Researcher: How does a binder grip a site where oily side chains and exposed loop backbone lie among charged residues? The target is a HEPN domain-containing protein from the Cyanobacteriota/Melainabacteria group.

Its sequence is: MAVDRKIMAKTYRLKSDESYKAACKSLDEQMYRAVCNRSWYAVMQIITAATYEDLTEVPVPADGKPNWKHERQSSLFRFLAKKHQLPKEQRGLAAEIDIMRERRNDADYVSPNERHANAQSAKRSLETAEKVRAAIFKLIGNRWDAHVQTVLAKDISNG

The starting minibinder, 63 residues long, is: SAAKLRASRAYMKALRESIAKLRKEGAKENELLIELLQELLRGEQGDYKKAKAFAEKNGLPTN

Predicted starting complex, target first:
């Protein structure tokens, strides 16, 4: 049975929305490890959604679960950015994706000095998640449901 | 199960075909994507080997 890439892209986009909202709430509650964790998953999930929607060159297993390692997310983003000729400043987000992955690793694994479990690191990861999500919405967001478009329009008018 | 092994072989074939197509279209231009697909292929080859060994150990069909 073939994987329906459009359904998978929608599923991962919605998961990214939930992760991003959870990251924002976690920051409000000063739960910095959770911000790093949720921000990372928001980025991974939106890149996964874009890969399903746009990168037909990347085959998907029959069970529909992507086997794309965490360390390859910045490479997927670089390829998307190159394919769509994103401005240089947005292509630089790939380096920030690698850095936030490390912050998430520090937040999740036993670490003696938790050097990234602080407000500055959390805010940085959330900012990267916001920027990466915005870049991907701009590339393919018009193919997504009205809920996503309503949120984007509200953010612009309130922003 | 035999269905999982067949699906894995089909997925590896799809990965090899995509790599070949990208090389033909421009190996240097597609270098990053080819490297990603090669990593996925290596991972699937390993997973396939383990699944096949499990099936053989337990007397399950592998075709």
């Amino acid at each position: 049975m073939a994987v329906d890439r459009k359904i998978m892209a929608k599923t991962y986009r919605l998961k990214s929305d939930e992760s991003y909202k959870a990251a924002c709430k976690s920051l409000d509650e000063q739960m910095y490890r959770a911000v790093c964790n949720r921000s990372w998953y928001a980025v991974m999930q939106i890149i996964t959604a874009a890969t399903y929607e746009d990168l037909t060159e990347v085959p998907v297993p029959a069970d529909g679960k992507p086997n794309w390692k965490h360390e390859r997310q910045s490479s997927l983003f670089r390829f998307l950015a190159k394919k769509h000729q994103l401005p240089k400043e947005q292509r630089g987000l790939a380096a920030e994706i690698d850095i936030m992955r490390e912050r998430r690793n520090d937040a999740d694994y036993v670490s003696p000095n938790e050097r990234h479990a602080n407000a500055q690191s959390a805010k940085r990861s959330l900012e990267t998640a916001e920027k990466v999500r915005a870049a991907i919405f701009k590339l393919i967001g018009n193919r997504w449901d009205a809920h996503v478009q309503t949120v984007l329009a509200k953010d612009i008018s309130n922003g | 199960s035999a269905a999982k092994l067949r699906a894995s072989r089909a997925y590896m074939k799809a990965l090899r075909e995509s790599i070949a197509k990208l090389r033909k279209e421009g190996a240097k231009e597609n270098e990053l994507l080819i490297e990603l697909l090669q990593e996925l292929l290596r991972g699937e080859q390993g997973d396939y080997k383990k699944a096949k060994a499990f099936a053989e150990k337990n007397g399950l069909p592998t075709n």

Modeller: The structures are computed rather than measured, so read every effect on binding as a prediction. Binder helix 1 follows the target loop from E57 to P61, while helix 2 meets target V58, W68, R72, L76 and F79. Each round modifies the reference, the best design so far.

Researcher: What do Y11R, L33I and E39F do together?

Modeller: Binder Y11 lies along target P59, V60 and P61, hydrogen-bonding to the P59 backbone. L33 touches target E57 and F79, and E39 forms a salt bridge with target R72. The result is a large predicted loss. No reliable pose emerges, and the replacements' effects cannot be separated.

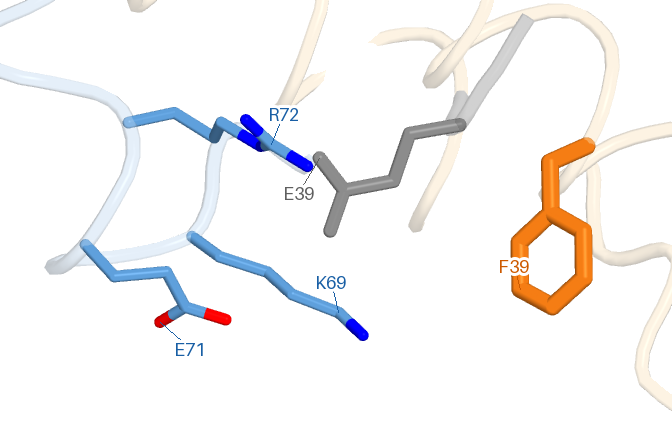
E39F overlaid on the earlier pose near target K69, E71 and R72, with the old side chain gray, the new orange and target residues blue. The close-ups each come from a single predicted structure, whose polar contacts are dashed; the discussion ignores those that don't recur across predictions.

Researcher: And Y11D alone, at that loop contact?

Modeller: A predicted loss, again without a dependable pose. Aspartate probably lacks the reach and broad surface that tyrosine offers the prolines.

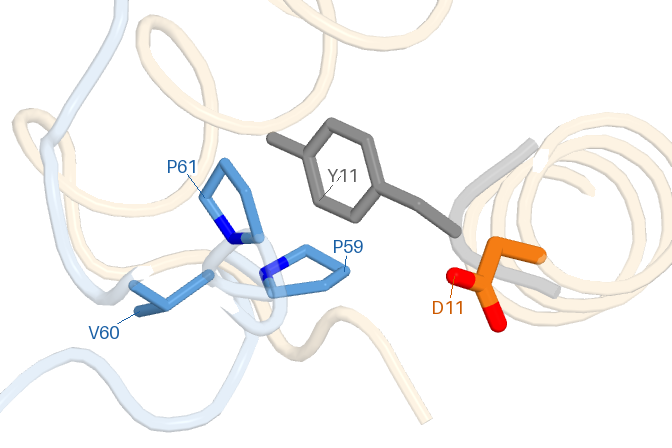
Y11D overlaid on the earlier pose beside target P59, V60 and P61.

Researcher: What about L40M, where helix 2 rests against target W68?

Modeller: It brings a large predicted gain and becomes the reference. M40 touches target N67 and W68, and binder L22 now meets target E57. Unbranched, flexible methionine may let the helices settle more snugly.

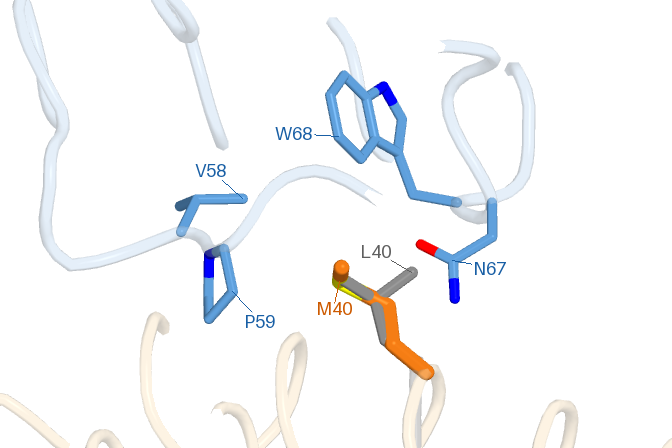
L40M with target V58, P59, N67 and W68.

Researcher: How do L32V, L33Q and L37Y fare?

Modeller: In helix 2, L32 touches target F79, L33 touches E57 and F79, and L37 touches V58. A large loss is predicted. Q33 and Y37 both hydrogen-bond to the target E57 backbone, but the binder shifts and Y11 loses packing against target P59 and V60. The new bonds apparently cannot repay the disturbed fit.

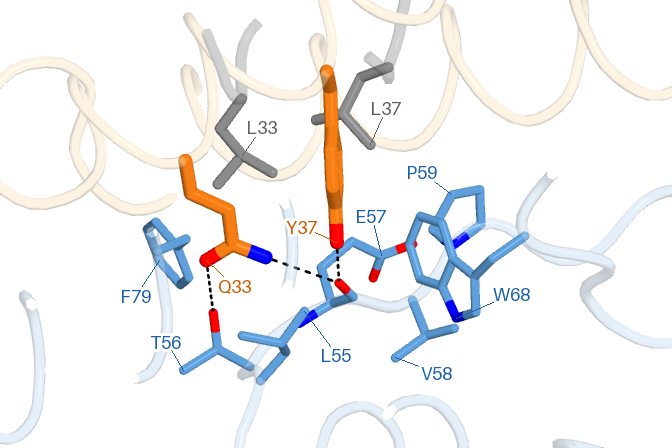
L37Y and L33Q with target L55 through P59, W68 and F79.

Researcher: Binder L36 sits against target R72 and L76. What follows from L36Y?

Modeller: A large predicted loss. Tyrosine keeps those neighbors and hydrogen-bonds to target W68 and the N67 backbone, while binder M40 loses N67. The bigger ring may crowd the methionine.

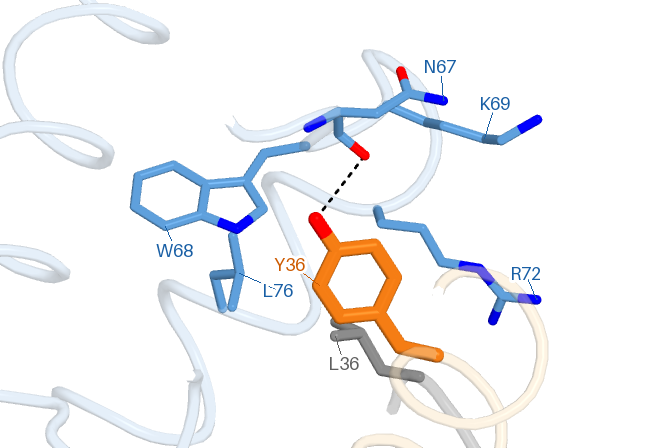
L36Y among target N67, W68, K69, R72 and L76.

Researcher: And L22R, where helix 1 leans on target E57?

Modeller: The predicted loss is large. Arginine still touches E57 but forms no salt bridge. Contacts appear elsewhere, yet binder A14, L37 and M40 lose target P59, V58 and N67, respectively. Leucine seems to seat the binder better.

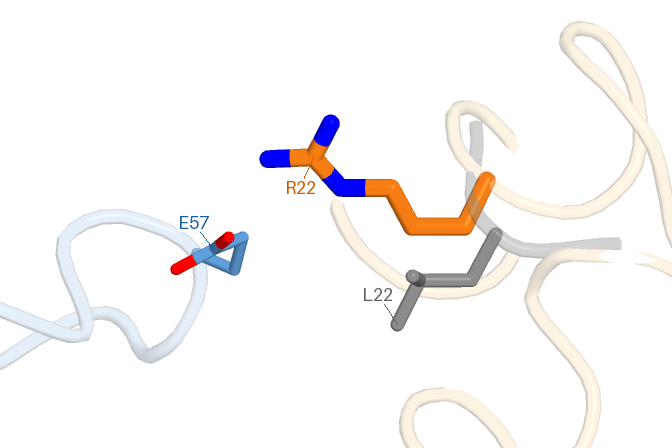
L22R beside target E57.

Researcher: Binder E39 now forms salt bridges with target K69 and R72. What does E39L do?

Modeller: It produces a large predicted loss. Leucine merely rests against R72, and binder L32 loses target F79. This charged patch probably prefers a polar partner.

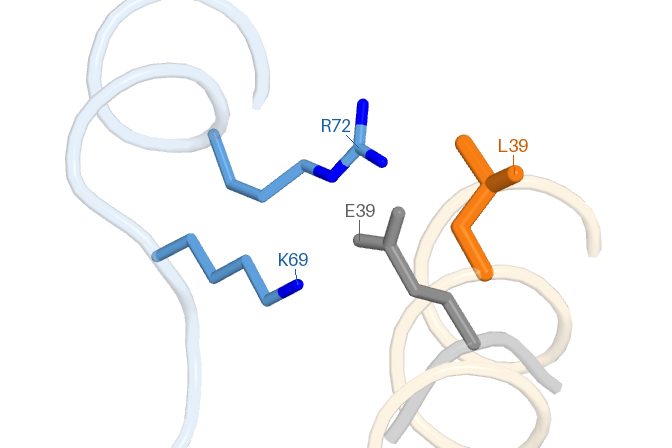
E39L with target K69 and R72.

Researcher: What about A7G, E35N and L36P?

Modeller: A7 and E35 only graze target A62 and R72, respectively, while L36 contacts target R72 and L76. Together the replacements give a large predicted loss. The binder shifts, P36 meets target S75, and G7 and N35 have no lasting partners. Proline and glycine may destabilize the helices, though neither is tested alone.

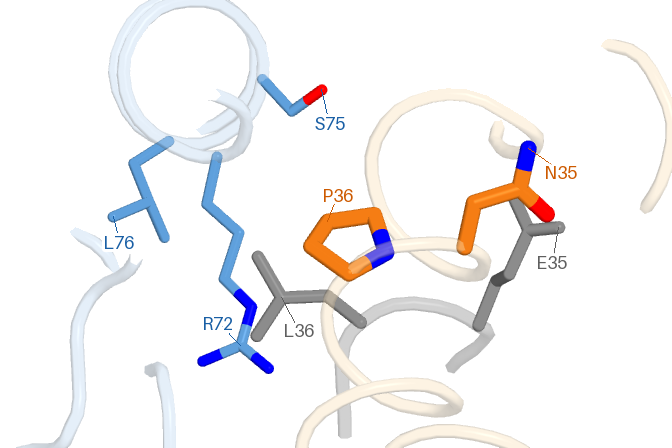
L36P and E35N near target R72, S75 and L76.

Researcher: And S18Y, L32V and L36E?

Modeller: S18, in helix 1, hydrogen-bonds to the target E57 backbone and touches P59; the leucines cover target F79, R72 and L76. This round ends in a large predicted loss, with no trustworthy pose. Crowding at position 18 or burying charge at 36 could contribute.

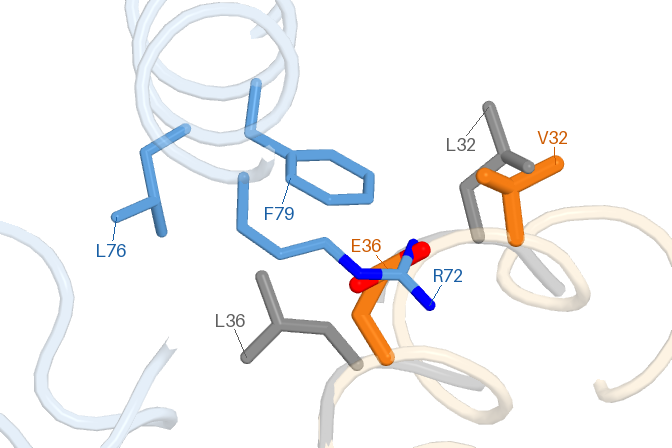
L36E and L32V overlaid on the earlier pose near target R72, L76 and F79.

Researcher: What happens with S18L, L22F and L36A?

Modeller: S18 and L22 both meet target E57, and L36 meets target R72 and L76. Another large loss is predicted, and the binder's placement is uncertain. Removing serine's hydroxyl or shrinking L36 might matter, but the causes are entangled.

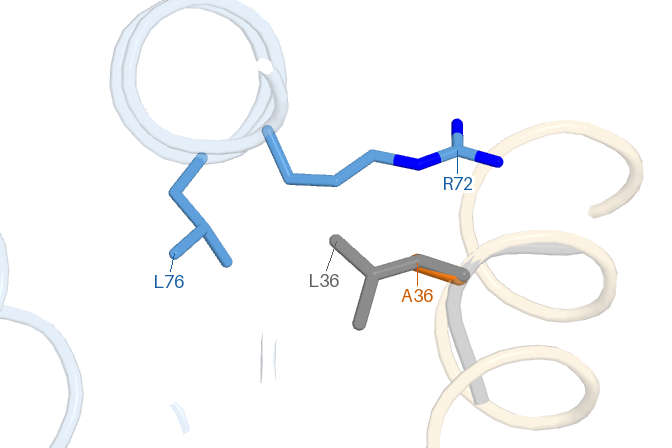
L36A overlaid on the earlier pose beside target R72 and L76.

Researcher: How about L33M, G43M and G46A, all in helix 2?

Modeller: L33 touches target E57 and F79, while neither glycine has a regular partner. The set earns a predicted gain and joins L40M in the reference. M33 contacts target V58 and F79, M43 reaches target K69, and A46 makes no lasting contact. Extra packing or a steadier helix could explain it.

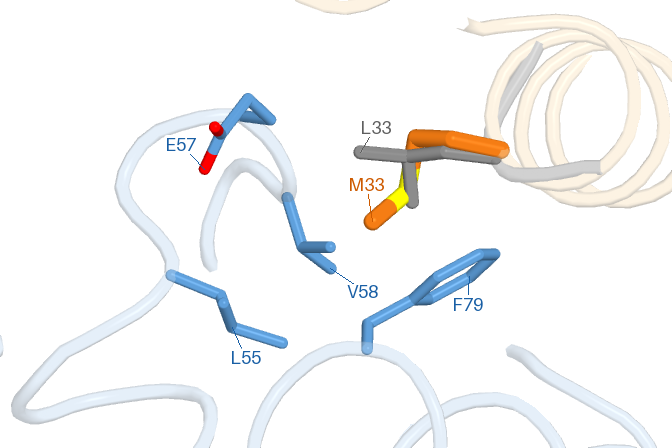
L33M with target L55, E57, V58 and F79.

Researcher: And Q38E, at a helix 2 position with no persistent target contact?

Modeller: A predicted gain, so it too is carried forward. E38 also lacks a partner, so contacts do not explain the result. Longer-range attraction to the target's basic residues is one possibility.

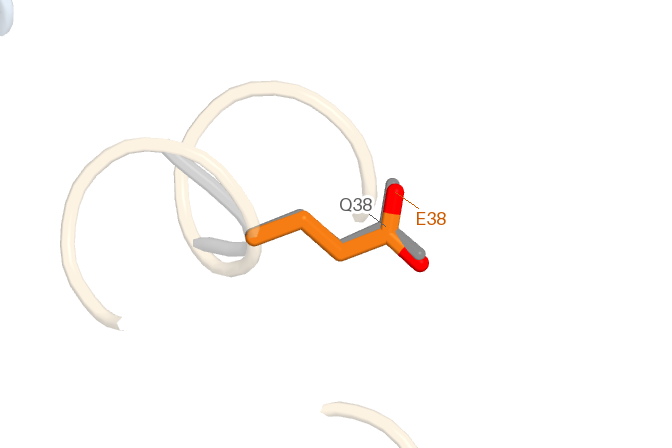
Q38E with the old binder overlaid on the new pose and no target residue near enough to draw.

Researcher: Binder M33 now touches target L55, E57, V58 and F79. What does M33L do?

Modeller: Restoring leucine causes a large predicted loss. It keeps E57 and F79 but loses L55 and V58. This isolates position 33 and suggests that methionine's reach matters.

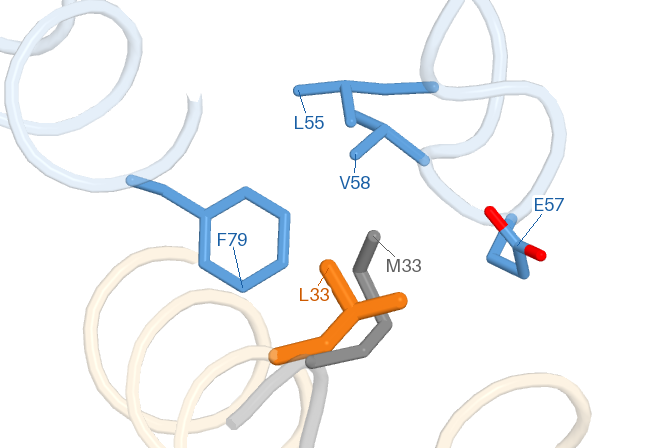
M33L with target L55, E57, V58 and F79.

Researcher: What about A14P, L32V and M43F?

Modeller: A14 meets target P59, L32 meets target F79, and M43 now lies against target E71 and R72. The combination shows a large predicted loss. P14 and V32 keep their partners, V32 adding target K82, but F43 retains only R72, and binder E44 loses its salt bridge to that arginine. Proline may distort helix 1, though any of the replacements could contribute.

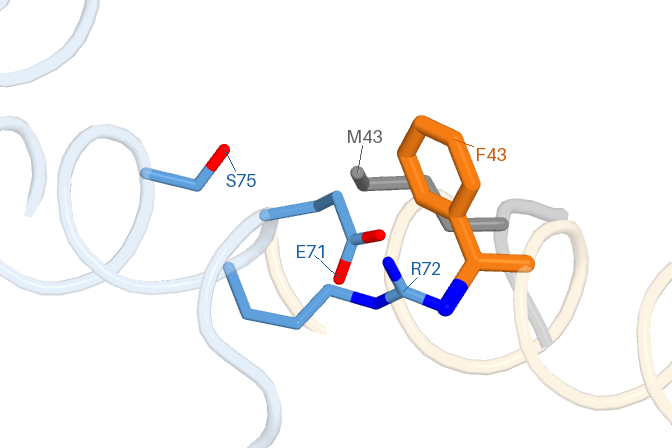
M43F near target E71, R72 and S75.

Researcher: In this reference, binder E39 hydrogen-bonds to target S75 and pairs with R78. What comes of E39K?

Modeller: The prediction is essentially unchanged, and the reference keeps glutamate. Lysine preserves the S75 bond and packs there, perhaps offsetting repulsion from R78. Alongside E39L, this suggests polarity matters more than charge sign, although the surrounding contacts differ between those rounds.

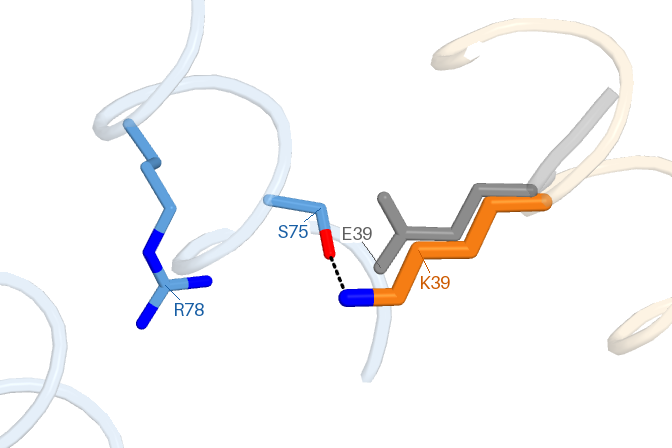
E39K with target S75 and R78.

Researcher: And L22H, at the leucine touching target E57?

Modeller: A large predicted loss follows. Histidine keeps E57, but binder S18 loses its packing against target P59, and M33 loses target L55 and V58. As with arginine, a more polar residue here appears to unsettle packing elsewhere.

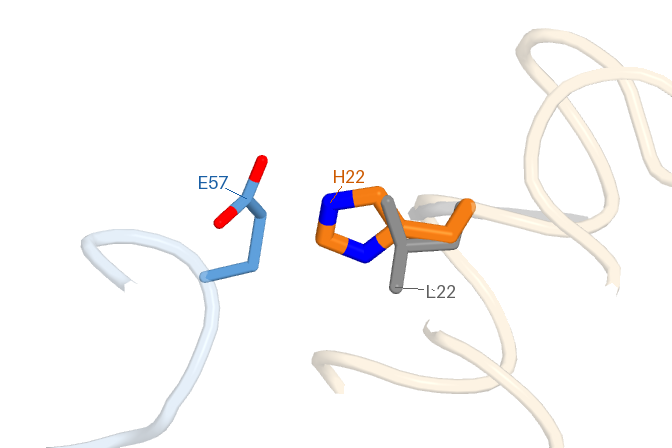
L22H beside target E57.

Researcher: Which design comes out best overall?

Modeller: The one carrying L33M, Q38E, L40M, G43M and G46A, a large predicted gain over the start with a confidently modelled interface.

Its sequence is: SAAKLRASRAYMKALRESIAKLRKEGAKENELMIELLEEMLRMEQADYKKAKAFAEKNGLPTN

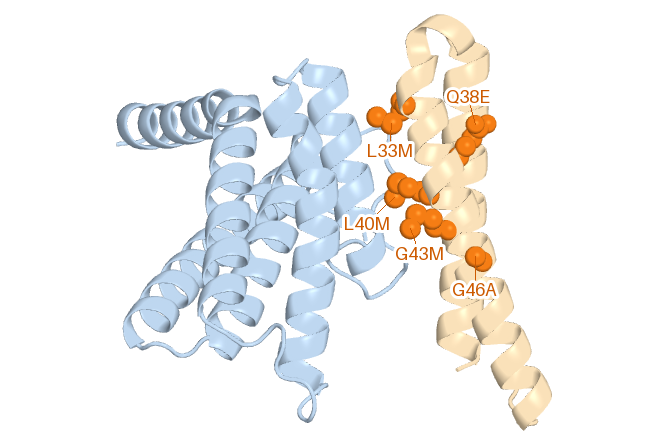
The final complex, with the target pale blue, the binder pale orange and side chains that differ from the start as orange spheres.

Researcher: So what does this target want from a binder?

Modeller: On helix 1, the predictions favor aromatic Y11 against the target's loop prolines and leucine at 22 against target E57. A14, L15 and the small, hydrogen-bonding S18 surround target P59, though none is tested alone.

On helix 2, they favor flexible methionines at 33 and 40, which join L32, L36 and L37 in covering target V58, L76 and F79. Position 39 seems to need a polar side chain. Farther along, M43 rests on target E71 and R72, and acidic E44 and D47 pair with target K69 and R72. Glutamate is also favored at 38, outside the direct interface.

The predictions argue against aspartate at 11, arginine or histidine at 22, tyrosine at 36, leucine at 39 and, less certainly, proline within either helix. They favor preserving close packing over adding hydrogen bonds that disturb it.